Side-chain swaps in an antibody Fv against a DUF2007 domain-containing protein

The binder, an antibody Fv, covers an early strand, a late helix and the glycine-rich tail of a DUF2007 domain-containing protein from Christensenella. All structures here are predictions, and every outcome is computed from them rather than measured.

Target sequence: MIPCRRQEILKTPSVQKFSEVKNFLASKQILCDYSIDYRCHTGKCGEMRHLYVRDADYTRACEALRVILGAG

Starting Fv: VH: QVQLVQSGAEVKKPGASVKLSCKASGYTFTNYGIHWVRQAPGQSLEWLGWIKIGYEITQYSQKFQDRVTITRDTSARTSYMELSSLRSGDTAVYFCARATVRTPPRPFDYWGKGTLVTVSS VL: DIQMTQSPDSLAVSLGERATINCKSSQSLLSYYYKKNYLAWYQQKPGQPPKVLIYWASNRFSGVPDRFSASGSGTDFTLTISSLQAADVAVYYCHQYLLIRLTFGQGTKVEIK

Structure prediction before any mutation:
Amino acid sequence: MIPCRRQEILKTPSVQKFSEVKNFLASKQILCDYSIDYRCHTGKCGEMRHLYVRDADYTRACEALRVILGAG
Amino acid sequence: QVQLVQSGAEVKKPGASVKLSCKASGYTFTNYGIHWVRQAPGQSLEWLGWIKIGYEITQYSQKFQDRVTITRDTSARTSYMELSSLRSGDTAVYFCARATVRTPPRPFDYWGKGTLVTVSS
Amino acid sequence: DIQMTQSPDSLAVSLGERATINCKSSQSLLSYYYKKNYLAWYQQKPGQPPKVLIYWASNRFSGVPDRFSASGSGTDFTLTISSLQAADVAVYYCHQYLLIRLTFGQGTKVEIK
């Protein structure tokens, strides 16, 4: 876990998409941290993955996400 | 014709939760992200968060990240936004809006008519 | 987060005259990857949702009249209505979509003098 201030940049239940984004950010030398929690919504429960970057990397990470995720 | 049909007005007490819906038609649902934006009476627009429909990836405003949950049901072509721990400051019209997933990024090209949520004791 | 500040807060312009709205962002909106300014302009009439006018700082959306034009780069942006019509009475918002946390200007109300 990174001890400095951090920003959540995405939240997803998809292990596949989480890994793709994390690896892409790593390829851009953007240090990532993550957490997993369990959430129930409309009677369904599952894992929710949260991806974080340092404050200093936030703008760069936002731009990188536009490349791999597109807009939307 | 593109449509984003939002659920009806809600009246809630402080501390309650509200879940709003936004049903899309007239376009390929997975080709767009759905954003939720609110507007308090006489105030500017305030972004809450969005969801990428094709992959259920969400991003949230820092202000709301602990109280808002955005989901979708792809088969029903519907996005939902749930806001918990309501307070009087949450009284607003809540819009859903779409943006193409194509790069380079573009702003919201279609908006729902909005849902009024009134929080009063 | 990127703060968006519009000026003026309100503007009264005679029919057929030029209306100019300014928007300033707290940091550059020029994207590294695509070299586009991620700045949009919306028009909102009473009781209606916003309607997009401009994307990438200067591009008109389809169906937007030619009297709407926009320019700017980096942190300073301008929306111009070259000949104000009655139908243009509305509140106008600038909007940045460079960062994850999207933000809007406070709005500029345009009225007929």

Heavy- and light-chain residues carry the prefixes H: and L:, target residues carry none, and numbering is sequential along each chain. Initially, CDR-H2 lies along the strand at Ile9 to Lys11, CDR-H3 meets the tail at Gly70 to Gly72, and CDR-L1 and CDR-L3 cover the helix from Tyr58 to Val67. Each mutant is compared with the template, the best design up to that point. Swaps come in pairs, so their separate effects are uncertain.

With serine in place of H:Thr58 and leucine in place of H:Pro105, predicted binding is weaker. The threonine hydrogen-bonds to the Lys11 backbone, and the proline rests on Arg66 and Ala71. The mutant has no reliable placement, though losing proline may loosen CDR-H3.

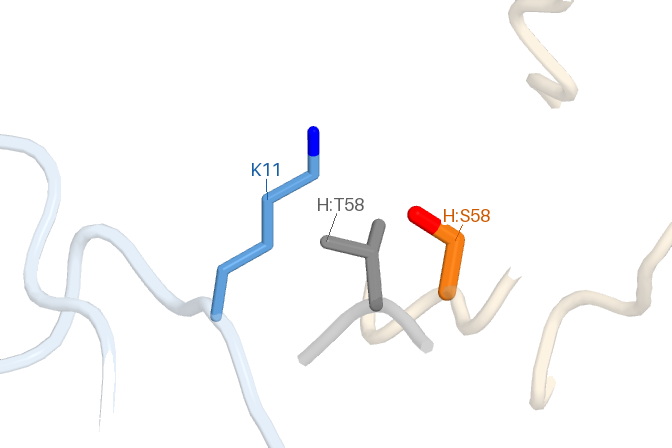
Serine in place of H:Thr58 beside Lys11, with the old side chain gray, the new one orange and target residues blue. Here and below, any dashes link polar atoms that lie close in one sampled model; a bond that most other predictions lack is treated as absent in the text.

A mutant with arginine in place of L:Tyr33 and phenylalanine in place of L:Leu99 ranks worse. Both original residues lie against the helix, the tyrosine on Glu63, Ala64 and Val67, the leucine on Thr59 and Cys62. Added charge or bulk may fit poorly there, but the new pose is uncertain.

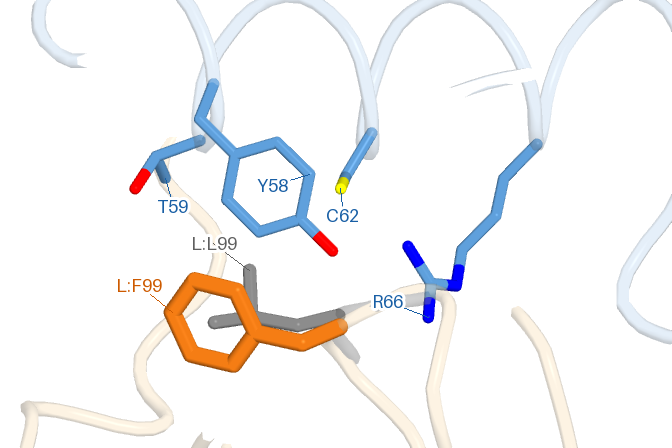
Phenylalanine in place of L:Leu99, with Tyr58, Thr59, Cys62 and Arg66.

Tyrosines in place of H:Gln59 and L:Ile100 leave predicted binding about the same. H:Tyr59 keeps the hydrogen bond to the Ile9 backbone but loses packing on Ile9 and Leu10. L:Tyr100 trades Ile9 and Tyr58 for Arg66, keeping Cys62 and Leu65. The template stands.

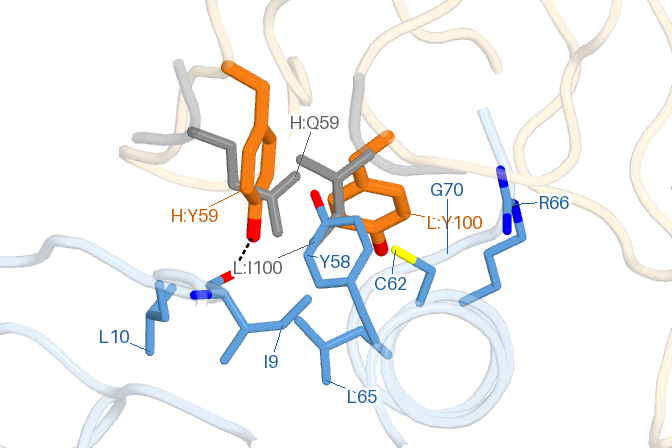
Tyrosines in place of L:Ile100 and H:Gln59, with Ile9, Leu10, Cys62, Leu65 and Arg66.

Given glutamate in place of H:His35 and alanine in place of L:Leu98, the Fv ranks far worse and cannot be placed with confidence. The histidine hydrogen-bonds to the Gly72 backbone, a role glutamate is poorly suited to fill, and alanine may be too short to cover Glu63 as leucine does.

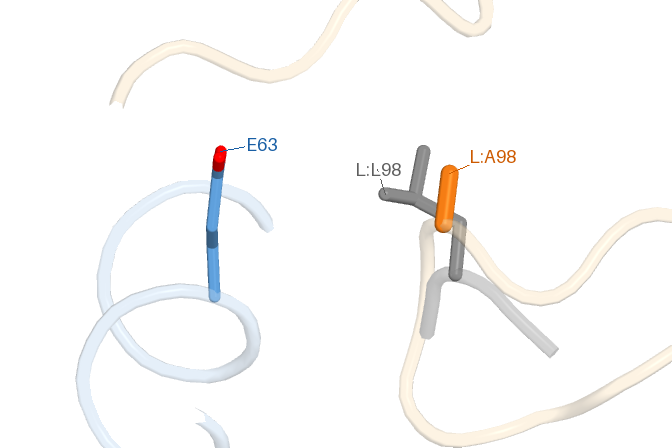
Alanine in place of L:Leu98, next to Glu63.

The mutant carrying aspartate in place of H:Thr100 and leucine in place of L:Ile100 underperforms in silico. In the template, the threonine pairs backbones with Gly72, and the isoleucine sits among Ile9, Tyr58, Cys62 and Leu65. Without a dependable model, the cause stays open.

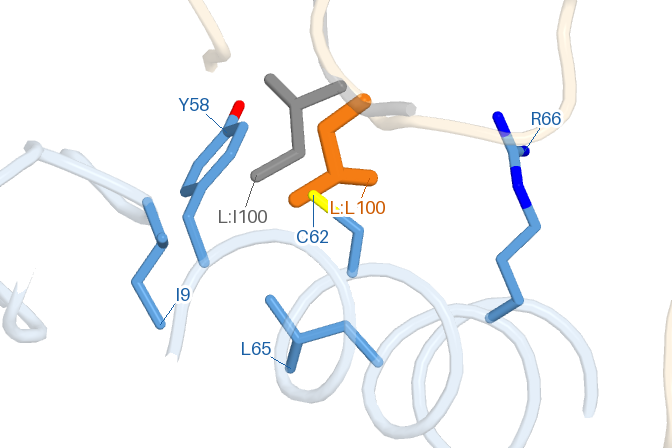
Leucine in place of L:Ile100, with Ile9, Tyr58, Cys62 and Leu65.

With glycine in place of H:Val101 and lysine in place of H:Arg102, predicted binding is stronger, and both swaps enter the template. The valine's backbone bond to Ala71 disappears, and neither new residue holds a lasting contact. However, H:His35 shifts its hydrogen bond from Gly72 to Ala71, H:Pro105 gains Gly70, and L:Tyr34 reaches Val67. A more flexible CDR-H3 may let its neighbours settle around the tail.

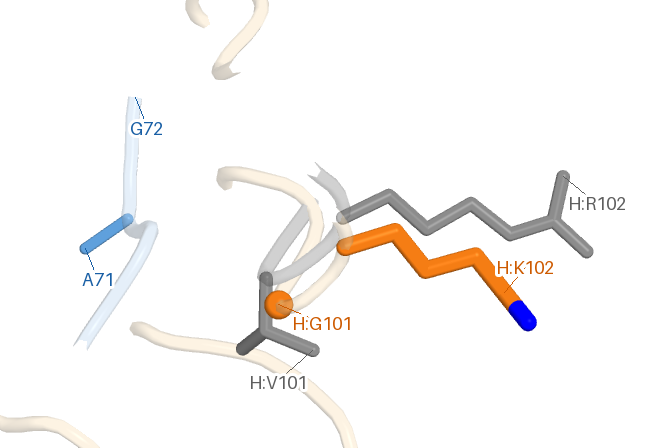
Glycine in place of H:Val101 and lysine in place of H:Arg102, near Ala71 and Gly72.

A mutant with phenylalanine in place of H:Arg106 and glutamate in place of L:Ile100 is predicted to bind far more weakly, and its position is unresolved. The arginine has no persistent target contact, whereas the isoleucine occupies a largely nonpolar patch where burying a carboxylate is probably costly.

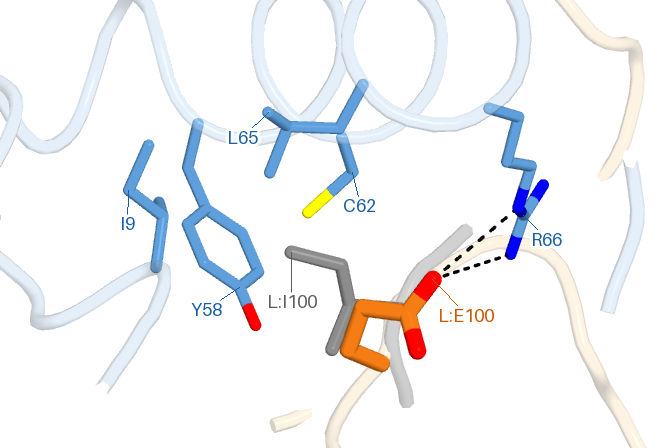
Glutamate in place of L:Ile100, with Ile9, Tyr58, Cys62 and Leu65.

Isoleucine in place of H:Thr58, with glutamine in place of L:Leu102, ranks far better and gives a new template. The isoleucine keeps the backbone pairing with Lys11 and adds packing against it, plausibly because a branched, nonpolar side chain suits both strand geometry and lysine's hydrocarbon stem. L:Gln102 only grazes Arg66, as the leucine does. Elsewhere, H:Gln59 gains a hydrogen bond to the Glu8 backbone, and H:His35 and H:Trp50 bond to Gly72.

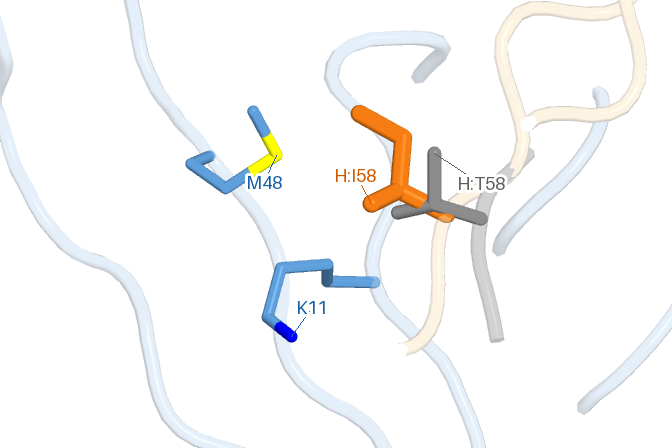
Isoleucine in place of H:Thr58, with Lys11 and Met48.

With arginines in place of L:Ser31 and L:Leu98, the Fv is predicted to bind much worse. L:Arg31 presses on Glu63, which the serine hardly reaches, and L:Arg98 forms a salt bridge with it. That pairing apparently does not repay the loss of leucine's packing on Thr59 and Glu63, or of the hydrogen bonds from H:Gln59 to Glu8 and H:Trp50 to Gly72.

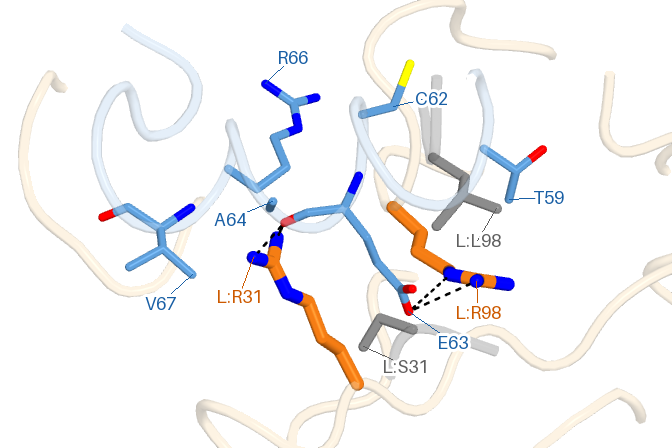
Arginines in place of L:Leu98 and L:Ser31, with Thr59, Glu63 and Arg66.

The mutant with valine in place of H:Gly101 and phenylalanine in place of L:Tyr33 underperforms by a wide margin in silico. Valine keeps the backbone bond to Ala71 that glycine makes in this template and adds packing. Phenylalanine retains Glu63 and Val67 but loses Ala64. These local changes hardly explain so large a drop, although H:Gln59 and H:Trp50 again lose hydrogen bonds.

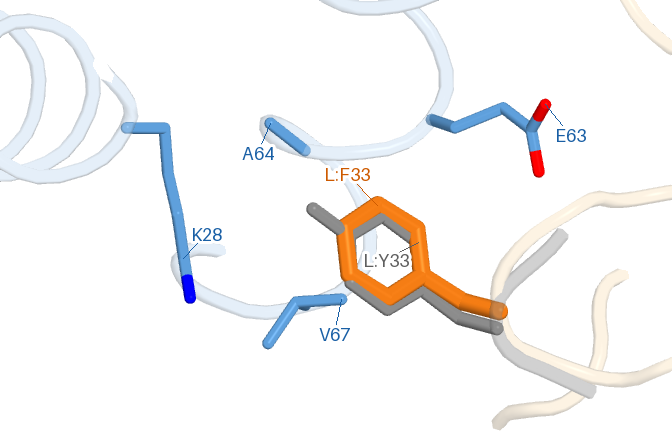
Phenylalanine in place of L:Tyr33, with Lys28, Glu63, Ala64 and Val67.

Lysine in place of H:Ile58, together with valine in place of H:Gly101, ranks worse. The lysine preserves both backbone pairing and packing with Lys11, but brings like charges together. Valine again touches Ala71 while H:Trp50 loses its bond to Gly72, so either swap could be responsible.

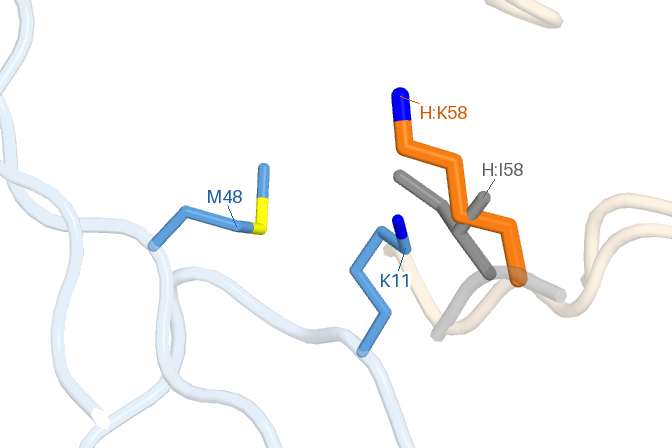
Lysine in place of H:Ile58, with Lys11 and Met48.

With arginines in place of H:Ile57 and L:Tyr33, predicted binding is far weaker, and no trustworthy complex emerges. The isoleucine rests on Leu10 and Leu69, and the tyrosine on Glu63, Ala64 and Val67. These mostly nonpolar contacts probably accommodate charge poorly.

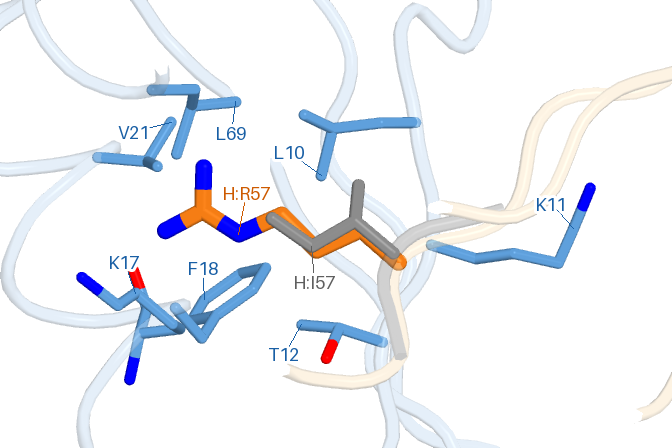
Arginine in place of H:Ile57, overlaid on the template's pose, with Leu10, Lys17 and Leu69.

A mutant with glutamate in place of H:Lys52 and methionine in place of L:Ile100 outperforms the template in silico and replaces it. The lysine's hydrogen bonds to the Leu69 and Ala71 backbone give way to glutamate packing on Gly72, while H:His35 and H:Trp50 move their bonds to Ala71. Methionine keeps Cys62 and exchanges Ile9 for Arg66, perhaps because its flexible, unbranched chain adapts to the helix.

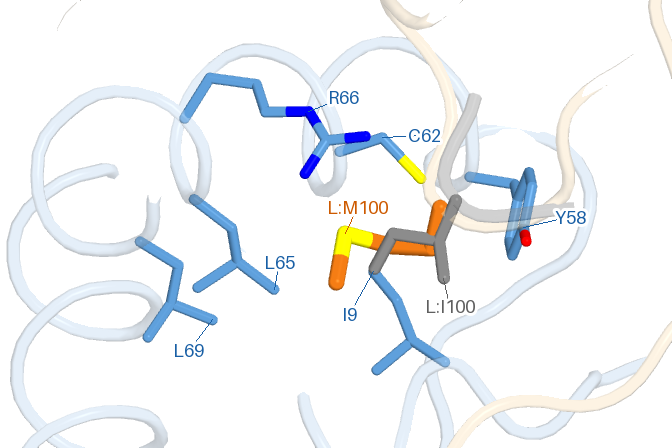
Methionine in place of L:Ile100, with Ile9, Cys62, Leu65 and Arg66.

Given threonine in place of L:Tyr33 and tyrosine in place of L:Met100, the Fv ranks much worse. The small threonine keeps only Val67, giving up Lys28, Glu63 and Ala64. L:Tyr100 leaves Cys62 and lies on Leu65, Arg66 and Leu69. Since tyrosine here belongs to an earlier neutral pair, the lost ring at L:33 is the likelier cause.

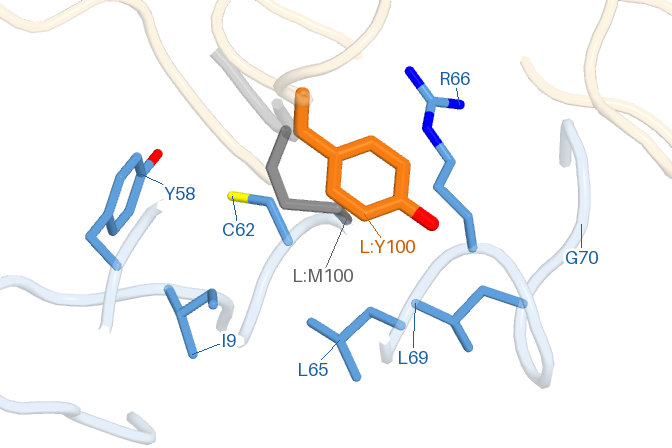
Tyrosine in place of L:Met100, with Cys62, Leu65, Arg66 and Leu69.

With tyrosine in place of H:Thr103 and glutamate in place of L:Leu99, the mutant is predicted to bind far more weakly. The threonine touches Val67, Ile68 and Leu69, but the bulkier tyrosine meets only Val67. Glutamate hydrogen-bonds to Thr59 yet loses packing on it and on Cys62. Both swaps appear to sacrifice close fit.

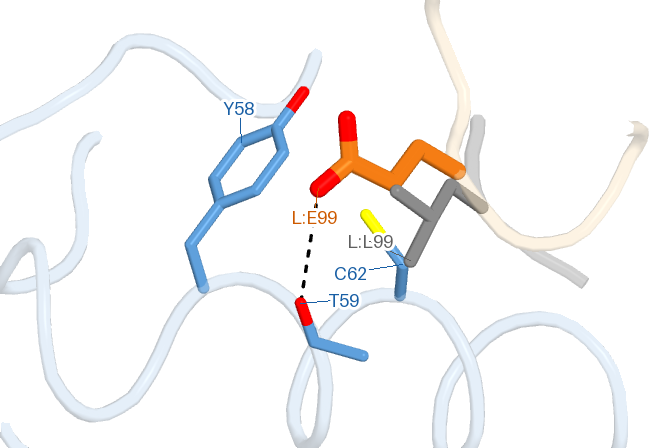
Glutamate in place of L:Leu99, with Tyr58, Thr59 and Cys62.

Threonine in place of H:Ile58 and valine in place of H:Gly101, both starting residues, make predicted binding much weaker. Threonine keeps the backbone pairing with Lys11 but not the packing. Valine loses the backbone bond that glycine now makes to Gly70, and H:His35 and H:Trp50 lose theirs to Ala71. Every mutant restoring this valine falls behind, which suggests that the loop benefits from glycine.

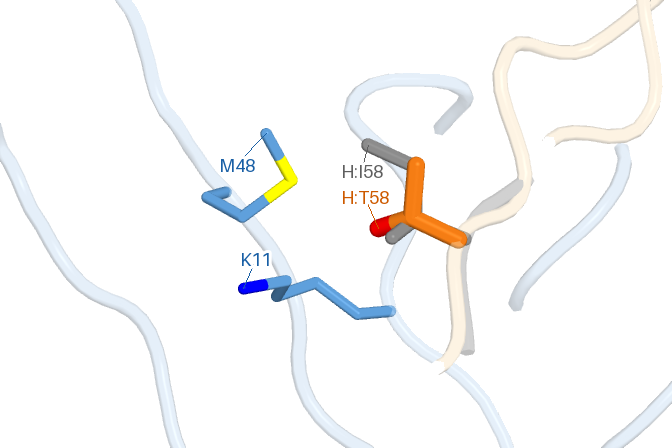
Threonine in place of H:Ile58, with Lys11 and Met48.

The mutant with aspartate in place of H:Thr100 and tyrosine in place of L:Leu99 ranks far worse. Aspartate pairs with the backbone of Ala71 instead of Gly72, and H:Gly101 loses Gly70, suggesting a slipped tail. Tyrosine keeps Thr59 and Cys62 and gains Glu63, but loses Tyr58 and the backbone hydrogen bond to Arg66.

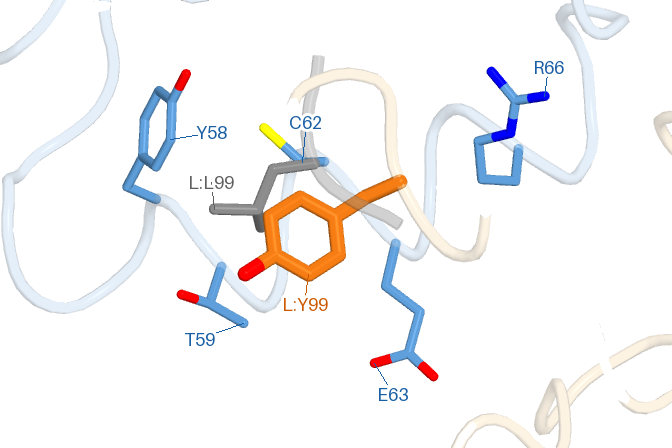
Tyrosine in place of L:Leu99, with Tyr58, Thr59, Cys62, Glu63 and Arg66.

The best design overall carries H:Glu52, H:Ile58, H:Gly101, H:Lys102, L:Met100 and L:Gln102. It ranks far better than the starting Fv, and its interface is predicted with confidence.

Final Fv: VH: QVQLVQSGAEVKKPGASVKLSCKASGYTFTNYGIHWVRQAPGQSLEWLGWIEIGYEIIQYSQKFQDRVTITRDTSARTSYMELSSLRSGDTAVYFCARATGKTPPRPFDYWGKGTLVTVSS VL: DIQMTQSPDSLAVSLGERATINCKSSQSLLSYYYKKNYLAWYQQKPGQPPKVLIYWASNRFSGVPDRFSASGSGTDFTLTISSLQAADVAVYYCHQYLLMRQTFGQGTKVEIK

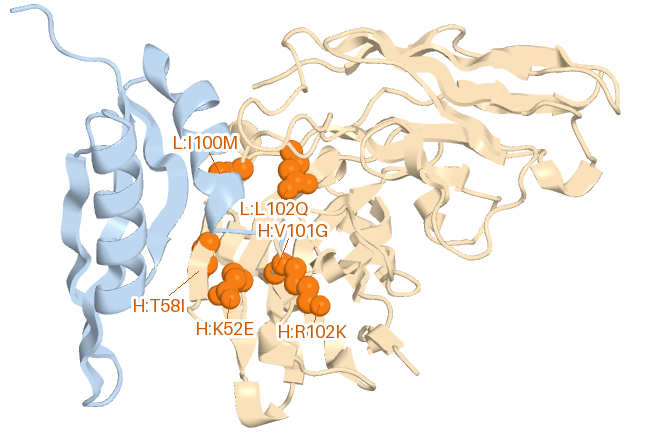
The final complex, with the target pale blue, the binder pale orange and side chains that differ from the start as orange spheres.

Along the strand, the predictions favor backbone pairing reinforced by nonpolar side chains: H:Ile58 on Lys11 and H:Ile57 on Leu10, with H:Gln59 hydrogen-bonding to the Glu8 and Ile9 backbone. At the tail, they favor glycine at H:101, compact residues at H:100, H:103 and H:105, H:Glu52 beside Gly72, and the hydrogen-bond donors H:His35 and H:Trp50. On the helix, they favor tyrosine at L:33, leucines at L:98 and L:99, and methionine at L:100.

Although no swap is tested alone, the predictions argue against restoring valine at H:101, placing rings at L:99 or H:103, and introducing charge at H:35, H:57, H:58, H:100, L:33 or L:98 to L:100, even where a salt bridge forms.